# Fitting a minibinder to a HEPN domain-containing protein

A histidine sits where a loop meets a helix on our target, a HEPN domain-containing protein, with a tyrosine and two arginines nearby. What should a binder offer such a surface?

The target sequence: MIKEFQYYINNNLVRKGSPDKIEAEALIKKAEGRIKFSIKTREINENTAPYIFEDIYECLREASQSLMSLKGYKPYSHEVIISFFKKFCNFEEQDVDTFNRYRILRNKTIYRGERVSSEKCKEALNFLVIFLPKIKKEFILQI

The starting minibinder, 94 residues long: MRELKRFFRRVLPDGLREIIREAIEVILEMVEDGDIDPDALRDLLQDNFKNALDEYDDVSPADKKSVQDAVEEIMDDAGSDDPFDIAEAVDEAF

Folding the sequences together gives this model.
């Protein structure tokens, strides 16, 4: 269950420092690089889907973390990003919930060996196409 | 490890030790769930100890440093790069 942002501050799962535009820009560039050099360059099939999904998730995570860096927040856990979205951003609730479901899936692949089908990976790619521009729009509004 | 446990009991008030134990248990759950990346764990643990120690004036600066040094040594001596093993080793010391 995602807690309010202050919970993560109180439990030291996110650190507050000075806003860092240089780090934020670097994270956006890294996310774009994943699309250009990793995601776009490979066909999604049952063999590639786990690895392409990982890059899709990391692309979204890096872009999301760039927004946190603009406000000086450094998360130690991935779920903090969801709470940050709810407190500081104006994304649609269904987009935030969808990103959270992909975070949960990513965690299961790491510790439970859960396999990502090509169908699930294609769904994640469609979400990346929809949500990443919204994150980038928010980034531009904040700088 | 028994020596470290005795050291922590000697230099840390009971209330502070319980706060630290509770924080470590939250961190362990998140590590087990895969929600904390391995490269963030050491900084997270040290930040938790630093913040907890900074709230207590009853612990001398020298003892605060010794506790932080002991935690770093525990993490180094865990014998594994697995974040769960590292976090569990810290938890066992308390």
């Amino acid at each position: 269950m995602i807690k309010e942002f202050q919970y993560y501050i109180n439990n030291n799962l996110v650190r507050k420092g000075s806003p860092d535009k240089i780090e934020a820009e670097a994270l956006i560039k890294k996310a774009e690089g994943r699309i250009k050099f990793s995601i776009k360059t490979r066909e999604i099939n049952e063999n590639t889907a786990p690895y392409i999904f990982e890059d899709i998730y990391e692309c979204l995570r890096e872009a999301s973390q760039s927004l946190m860096s603009l406000k000086g927040y450094k998360p130690y856990s991935h779920e903090v990003i969801i709470s940050f979205f709810k407190k500081f951003c104006n994304f649609e609730e269904q987009d935030v919930d969808t990103f959270n479901r992909y975070r949960i899936l990513r965690n299961k692949t790491i510790y439970r060996g859960e396999r990502v089908s090509s169908e699930k990976c294609k769904e994640a790619l469609n979400f990346l196409v929809i949500f990443l521009p919204k994150i980038k729009k928010e980034f531009i509004l904040q700088i | 490890m028994r020596e470290l446990k005795r050291f922590f009991r000697r230099v840390l008030p009971d209330g502070l030790r319980e706060i630290i134990r509770e924080a470590i248990e939250v961190i362990l759950e998140m590590v087990e769930d895969g929600d904390i990346d391995p490269d963030a764990l050491r900084d997270l643990l040290q930040d938790n100890f630093k913040n907890a120690l900074d709230e207590y004036d009853d612990v001398s600066p020298a003892d605060k440093k010794s506790v932080q040094d002991a935690v770093e040594e525990i993490m180094d001596d865990a014998g594994s790069d697995d974040p769960f093993d590292i976090a569990e080793a810290v938890d066992e010391a308390f």

Every structure and effect on binding here comes from computation, not experiment.

The binder's loop at positions 34 to 37 lies against target His78, flanked by the binder's helices 2 and 3. All mutations are in the binder, and each trial starts from the best design so far.

## Val26→Trp and Asp35→Ala

Val26, in helix 2, grazes target Tyr7, Asn11 and Leu13. Asp35 hydrogen-bonds to target Asn107 and the backbone of His78 and Glu79, and forms a salt bridge with Arg103. Should we expect a gain in binding from Val26→Trp with Asp35→Ala?

No, a large loss is predicted. No reliable pose emerges, and either the added bulk or the missing carboxylate could be responsible.

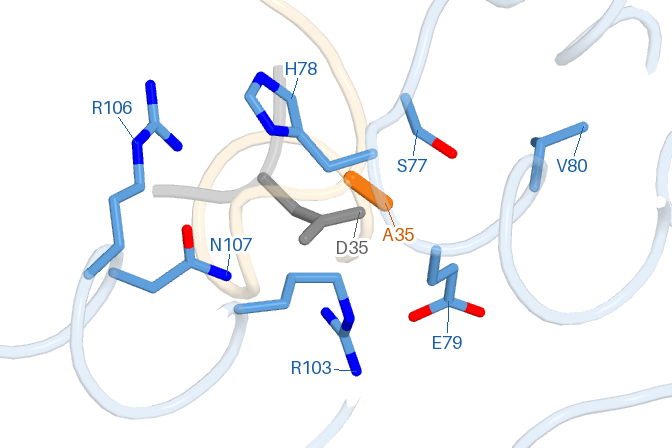
Asp35→Ala laid onto the earlier pose, with the old side chain gray, the new one orange, and target residues, including His78 and Arg103, blue. These views use one predicted model apiece and draw its polar contacts as dashes; the text goes by what most predictions agree on, which may be fewer bonds.

## Asn48→Thr

Asn48, in helix 3, rests against target Asn12 and hydrogen-bonds to it. Would ordering Asn48→Thr give us a better binder?

Yes, a better one is predicted, and we carry it forward. Thr48 only brushes target Asn12, but binder Val26, Met30 and Leu44 now meet target Asn11, Tyr8 and Asn12, respectively. Perhaps the shorter side chain lets its neighbours settle closer.

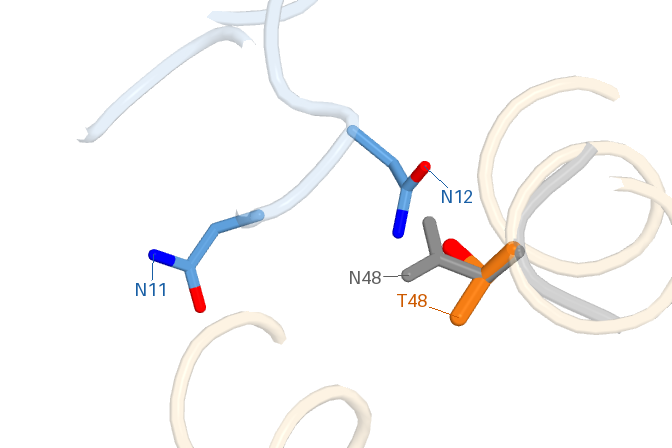
Asn48→Thr beside target Asn11 and Asn12.

## Leu44→Met and Asn51→Leu

In helix 3, Leu44 lies against target Asn12, Leu13 and Tyr76, while Asn51 hydrogen-bonds to that asparagine. Is Leu44→Met with Asn51→Leu an improvement over the best design so far?

No, it is modelled as a long step backward. Met44 loses contact with target Asn12, and Leu51 cannot supply the hydrogen bond. Either loss may matter.

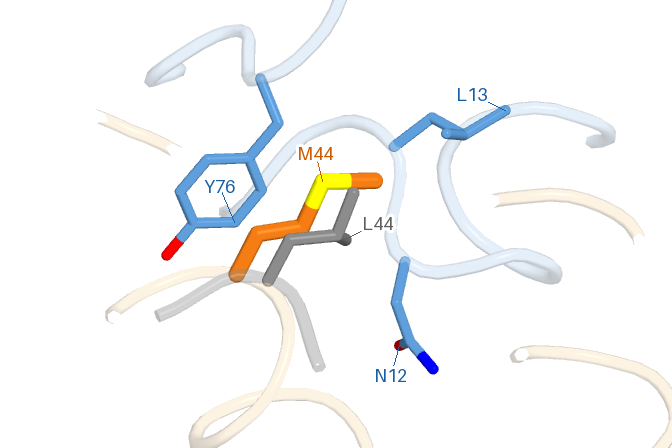
Leu44→Met among target Asn12, Leu13 and Tyr76.

## Ala40→Asn

Ala40, in helix 3, just reaches target Tyr76. Does Ala40→Asn enhance binding?

No, predicted binding is essentially unaltered. Asn40 leans on the tyrosine, but binder Val26 and Met30 ease off target Asn11 and Tyr8, possibly cancelling the benefit.

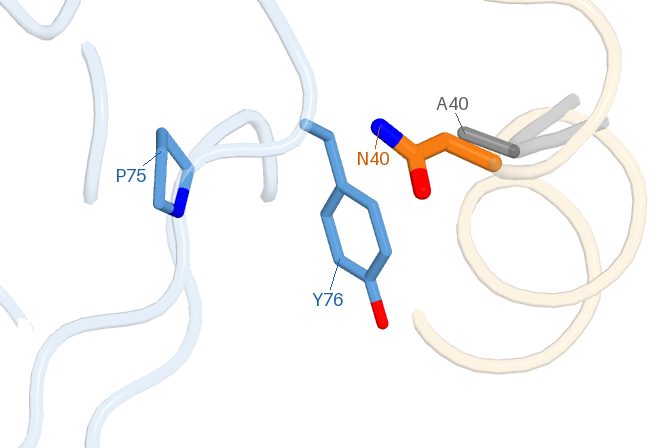
Ala40→Asn near target Pro75 and Tyr76.

## Asp35→Gln and Ala40→Ile

Asp35 bonds to the target backbone at His78 and Glu79, and Ala40 skims target Tyr76. Would you keep or drop Asp35→Gln with Ala40→Ile?

Drop it; computed binding suffers badly, and the binder's placement becomes uncertain. A longer, neutral glutamine probably fits the aspartate's niche poorly, though Ile40 may contribute.

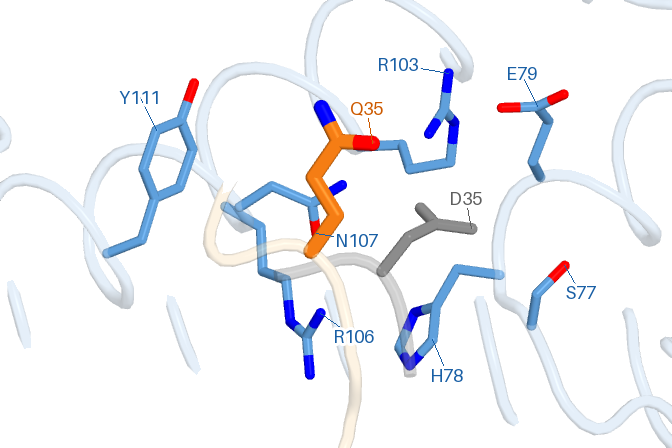
Asp35→Gln laid onto the earlier pose near target His78, Glu79 and Arg103.

## Met30→Gln and Asp82→Pro

Met30, in helix 2, touches target Tyr8 and Leu13, while binder loop residue Asp82 has no lasting target contact. Does Met30→Gln with Asp82→Pro represent an improvement?

No, predicted binding is about the same. Gln30 adds hydrogen bonds to target Ser77 and Glu79, while binder Asp35 loses its side-chain bonds to the target backbone. This looks like an even trade.

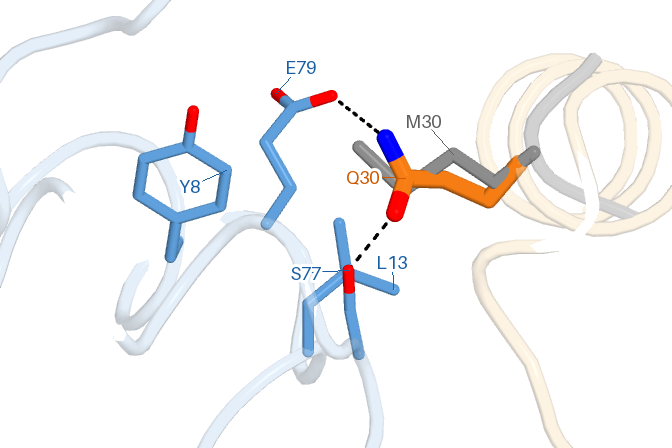
Met30→Gln with target Tyr8, Leu13, Ser77 and Glu79.

## Asp33→Glu

Asp33, ending helix 2, lightly touches target Asn107 and Tyr111. Should Asp33→Glu count as a gain-of-binding mutation?

No, its computed effect is neutral. Glu33 approaches the like charge of target Glu79 without evident cost, perhaps because it is flexible enough to turn away.

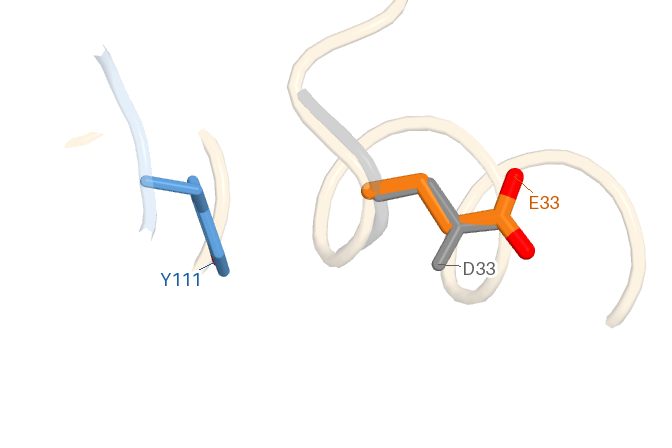
Asp33→Glu beside target Tyr111.

## Glu32→Arg and Asp37→Asn

Glu32, in helix 2, grazes target Tyr111. Asp37 rests on and hydrogen-bonds to target His78, and forms a salt bridge with Arg106. Would Glu32→Arg with Asp37→Asn give us a better binder?

No, a much worse one is predicted. Asn37 keeps the histidine bond and adds a backbone bond to target Tyr76, but the salt bridge disappears. Since Arg32 stays peripheral, that loss is the likelier cause, although the pair is not separated.

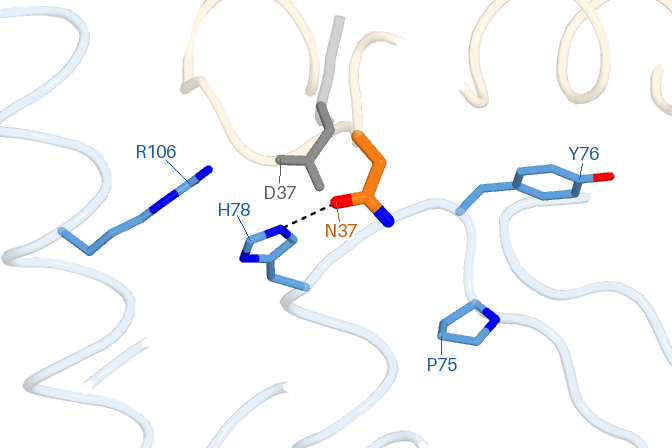
Asp37→Asn with target Tyr76, His78 and Arg106.

## Ile36→Met and Asp43→Thr

Ile36, in the loop, sits against target Ser77, and Asp43, in helix 3, against target Tyr76. Does Ile36→Met with Asp43→Thr improve on the best design so far?

No, modelled binding falls sharply. Thr43 still meets the tyrosine, but Met36 makes only glancing contacts and binder Asp37 no longer rests on target His78. Branched isoleucine may brace the loop, though either mutation could be at fault.

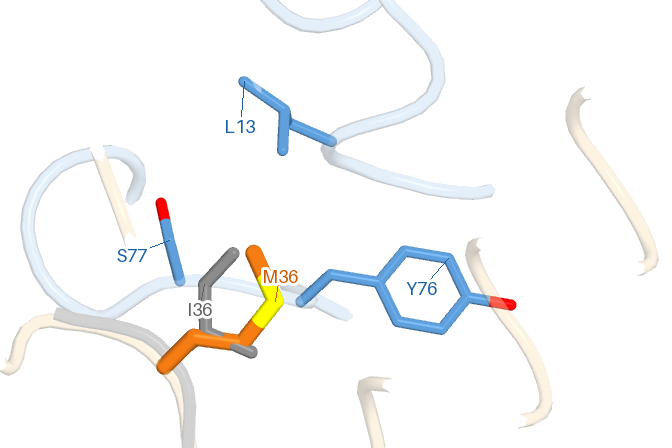
Ile36→Met near target Leu13, Tyr76 and Ser77.

## Asp35→Thr and Asp37→Gln

These aspartates pair with target Arg103 and Arg106, respectively. Does Asp35→Thr with Asp37→Gln enhance binding?

No, it greatly reduces predicted binding, leaving no dependable pose. Both replacements can hydrogen-bond, which suggests that polarity alone is not enough here.

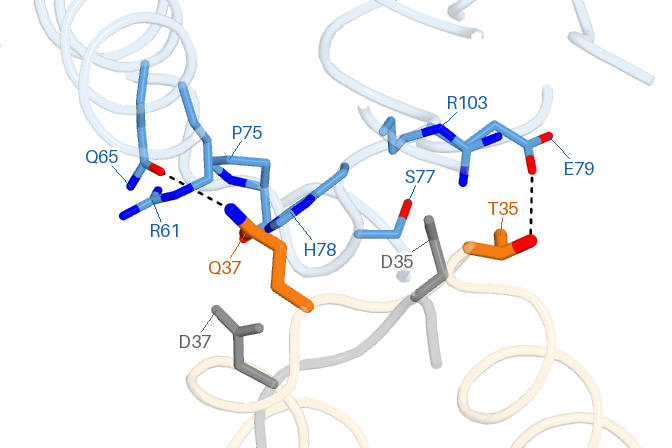
Asp35→Thr and Asp37→Gln with target residues including Arg61, His78 and Arg103.

## Leu44→Ile and Thr48→Lys

Leu44 spans target Asn12, Leu13 and Tyr76, and Thr48 brushes that asparagine. Would you keep Leu44→Ile with Thr48→Lys?

Drop it; expected binding suffers heavily. Ile44 retains only the tyrosine, while Lys48 lies on target Asn12 and bonds to the backbone of Asn11. Branching at 44 or length at 48 may unsettle the fit, since binder Val26, Met30 and Asp37 all lose packing.

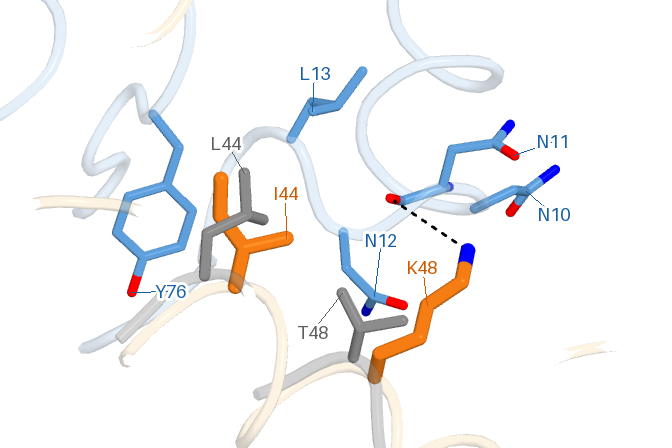
Leu44→Ile and Thr48→Lys facing target Asn11, Asn12, Leu13 and Tyr76.

## Thr48→Gln

Thr48 makes only light contact with target Asn12. Does Thr48→Gln represent an improvement?

No, the prediction is a regression. Gln48 merely skims target Asn11 and Asn12, and the packing that binder Val26 and Met30 gain with threonine disappears. This position seems to prefer a compact residue.

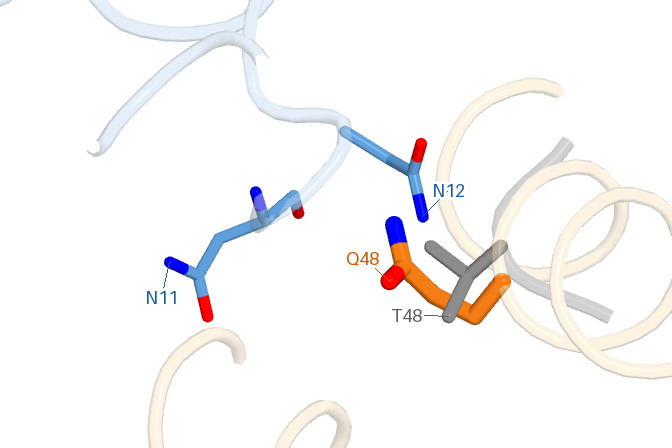
Thr48→Gln beside target Asn11 and Asn12.

## Gly34→Met

Gly34, in the loop, hydrogen-bonds through its backbone to target Arg106. Should we expect Gly34→Met to gain binding?

No, the computed loss is large, and no convincing pose remains. The loop may need a backbone shape that favours glycine, or simply lack room for methionine.

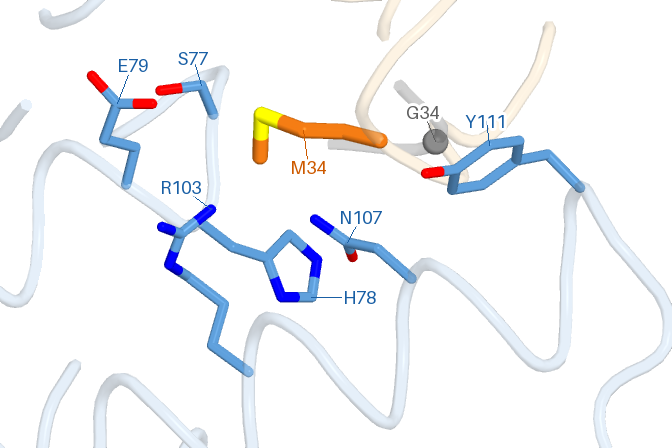
Gly34→Met laid onto the earlier pose near target His78, Asn107 and Tyr111.

## Asp35→Ser and Asp37→Tyr

Both aspartates touch target His78, and each pairs with a target arginine. Would ordering Asp35→Ser with Asp37→Tyr get us a better binder?

No, a far worse one is predicted. Tyr37 spreads over target Arg61 and Pro75 through His78, adding hydrogen bonds, while Ser35 keeps only its backbone bond to the histidine. Broader contact apparently cannot replace what the carboxylates provide.

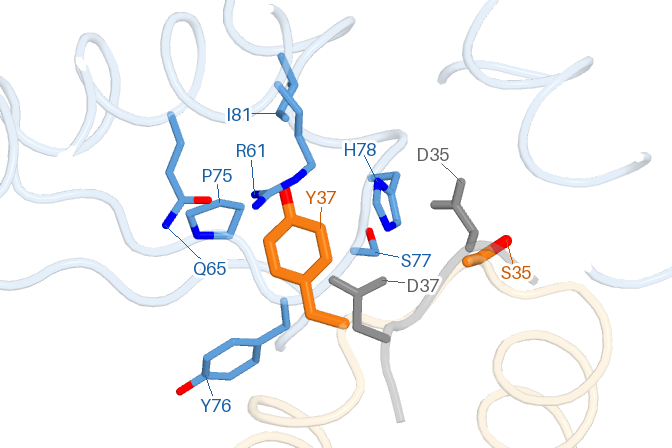
Asp35→Ser and Asp37→Tyr with target Arg61, Pro75, Tyr76 and His78.

## Leu44→Asn

Leu44 nestles among target Asn12, Leu13 and Tyr76. Is Leu44→Asn an improvement over the best design so far?

No, it is a major predicted setback, with no trustworthy pose. An amide beside leucine and an aromatic ring probably sheds water without finding good hydrogen-bond partners.

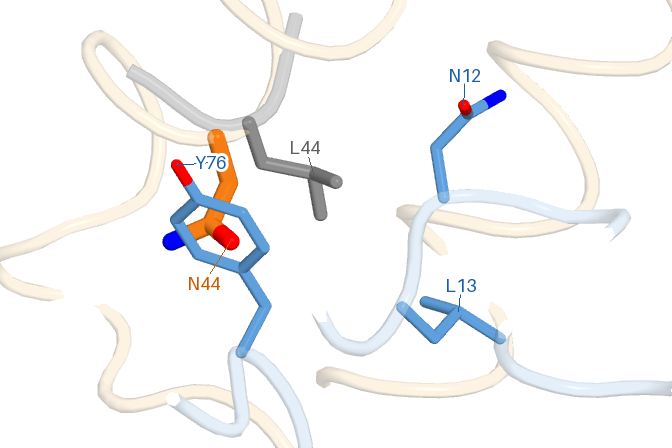
Leu44→Asn laid onto the earlier pose among target Asn12, Leu13 and Tyr76.

## Asp43→Met

Asp43 lies against target Tyr76. Does Asp43→Met enhance binding?

No, modelled binding hardly moves. Met43 also meets the ring, while binder Asp47 loses its packing there and its salt bridge to target Arg15. Any hydrophobic benefit may be offset.

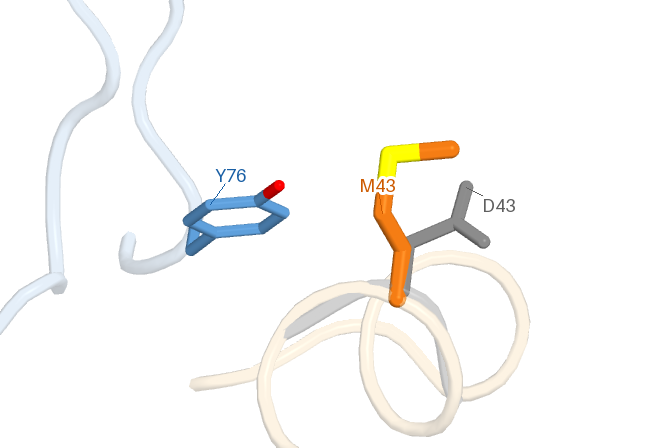
Asp43→Met beside target Tyr76.

## Asp35→Ala

Asp35 links target Arg103, Asn107 and the backbone of His78 and Glu79, despite that glutamate's like charge. Would you keep or drop Asp35→Ala on its own?

Drop it; predicted binding suffers severely, and the binder has no settled position. This mutation is damaging even without Val26→Trp, suggesting that the carboxylate's bonds far outweigh the nearby repulsion.

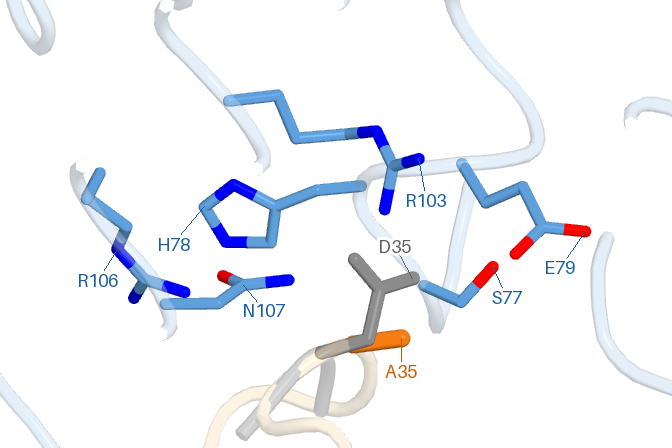
Asp35→Ala laid onto the earlier pose near target His78, Glu79, Arg103 and Asn107.

## Leu16→Ala and Leu44→Ala

Leu16, in helix 2, has no persistent target contact, while Leu44 touches target Asn12, Leu13 and Tyr76. Does Leu16→Ala with Leu44→Ala represent an improvement?

Yes, predicted binding improves, and both are carried forward. Ala44 keeps only target Tyr76, binder Ala40 now rests on that ring too, and binder Thr48 hydrogen-bonds to target Asn12. A small nonpolar residue at 44 may let helix 3 approach more closely, but its effect cannot be separated from that of Leu16→Ala.

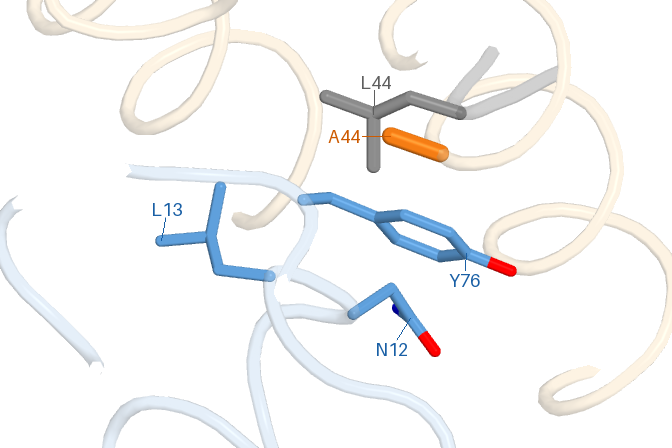
Leu44→Ala among target Asn12, Leu13 and Tyr76.

## Ala23→Ser

Ala23, in helix 2, rests against target Asn11. Should Ala23→Ser be considered a gain in binding?

No, the prediction is neutral. Ser23 keeps that contact and hydrogen-bonds to target Asn12, but binder Thr48 loses its own bond there. One partner seems simply to replace another.

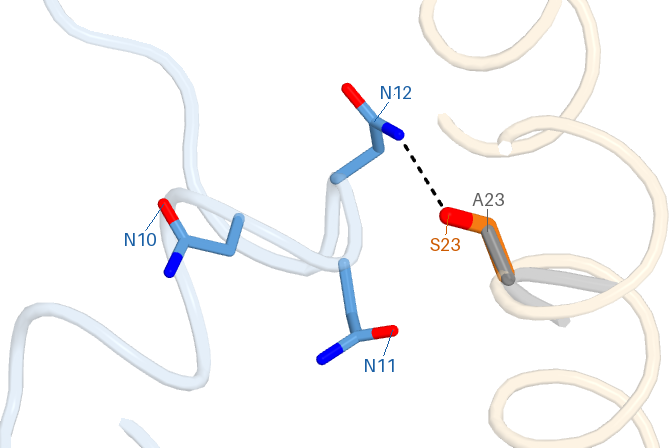
Ala23→Ser beside target Asn10, Asn11 and Asn12.

## What the target wants

The best design overall carries Leu16→Ala, Leu44→Ala and Asn48→Thr. Its interface is confidently modelled, and it is predicted to bind far better than the starting design.

Its sequence: MRELKRFFRRVLPDGAREIIREAIEVILEMVEDGDIDPDALRDALQDTFKNALDEYDDVSPADKKSVQDAVEEIMDDAGSDDPFDIAEAVDEAF

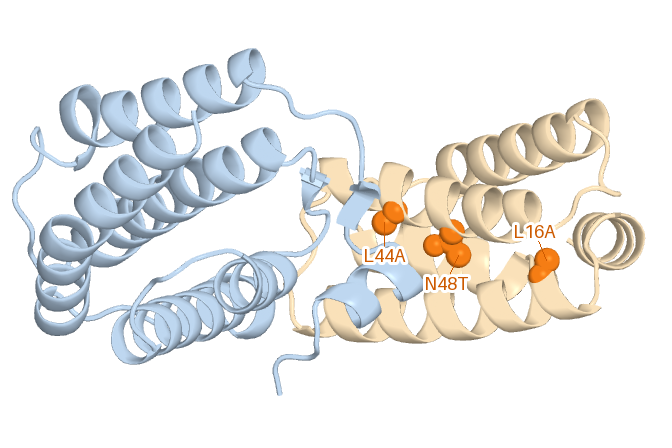
The final complex, with the target pale blue, the binder pale orange and side chains that differ from the start as orange spheres.

Around target His78, the predictions favour an acidic binder loop. Asp35 has the strongest support, engaging the target's backbone, Arg103 and Asn107, and Gly34 is best kept beside it. Ile36 against target Ser77 and Asp37 opposite target Arg106 also look valuable, though that evidence comes from paired mutations.

Along target Asn12 and Tyr76, they favour compact side chains on helix 3: alanine at 44, tested only alongside Leu16→Ala, and threonine at 48. Binder Asp47 and Asn51 add polar links to target Arg15 and Asn12, while binder Ala23, Val26 and Met30 cover target Tyr7, Tyr8, Asn11 and Leu13.

The predictions argue against neutralising the binder's loop, crowding position 34, placing an amide at 44 or lengthening 48. They give little reward for a new contact that displaces an existing one.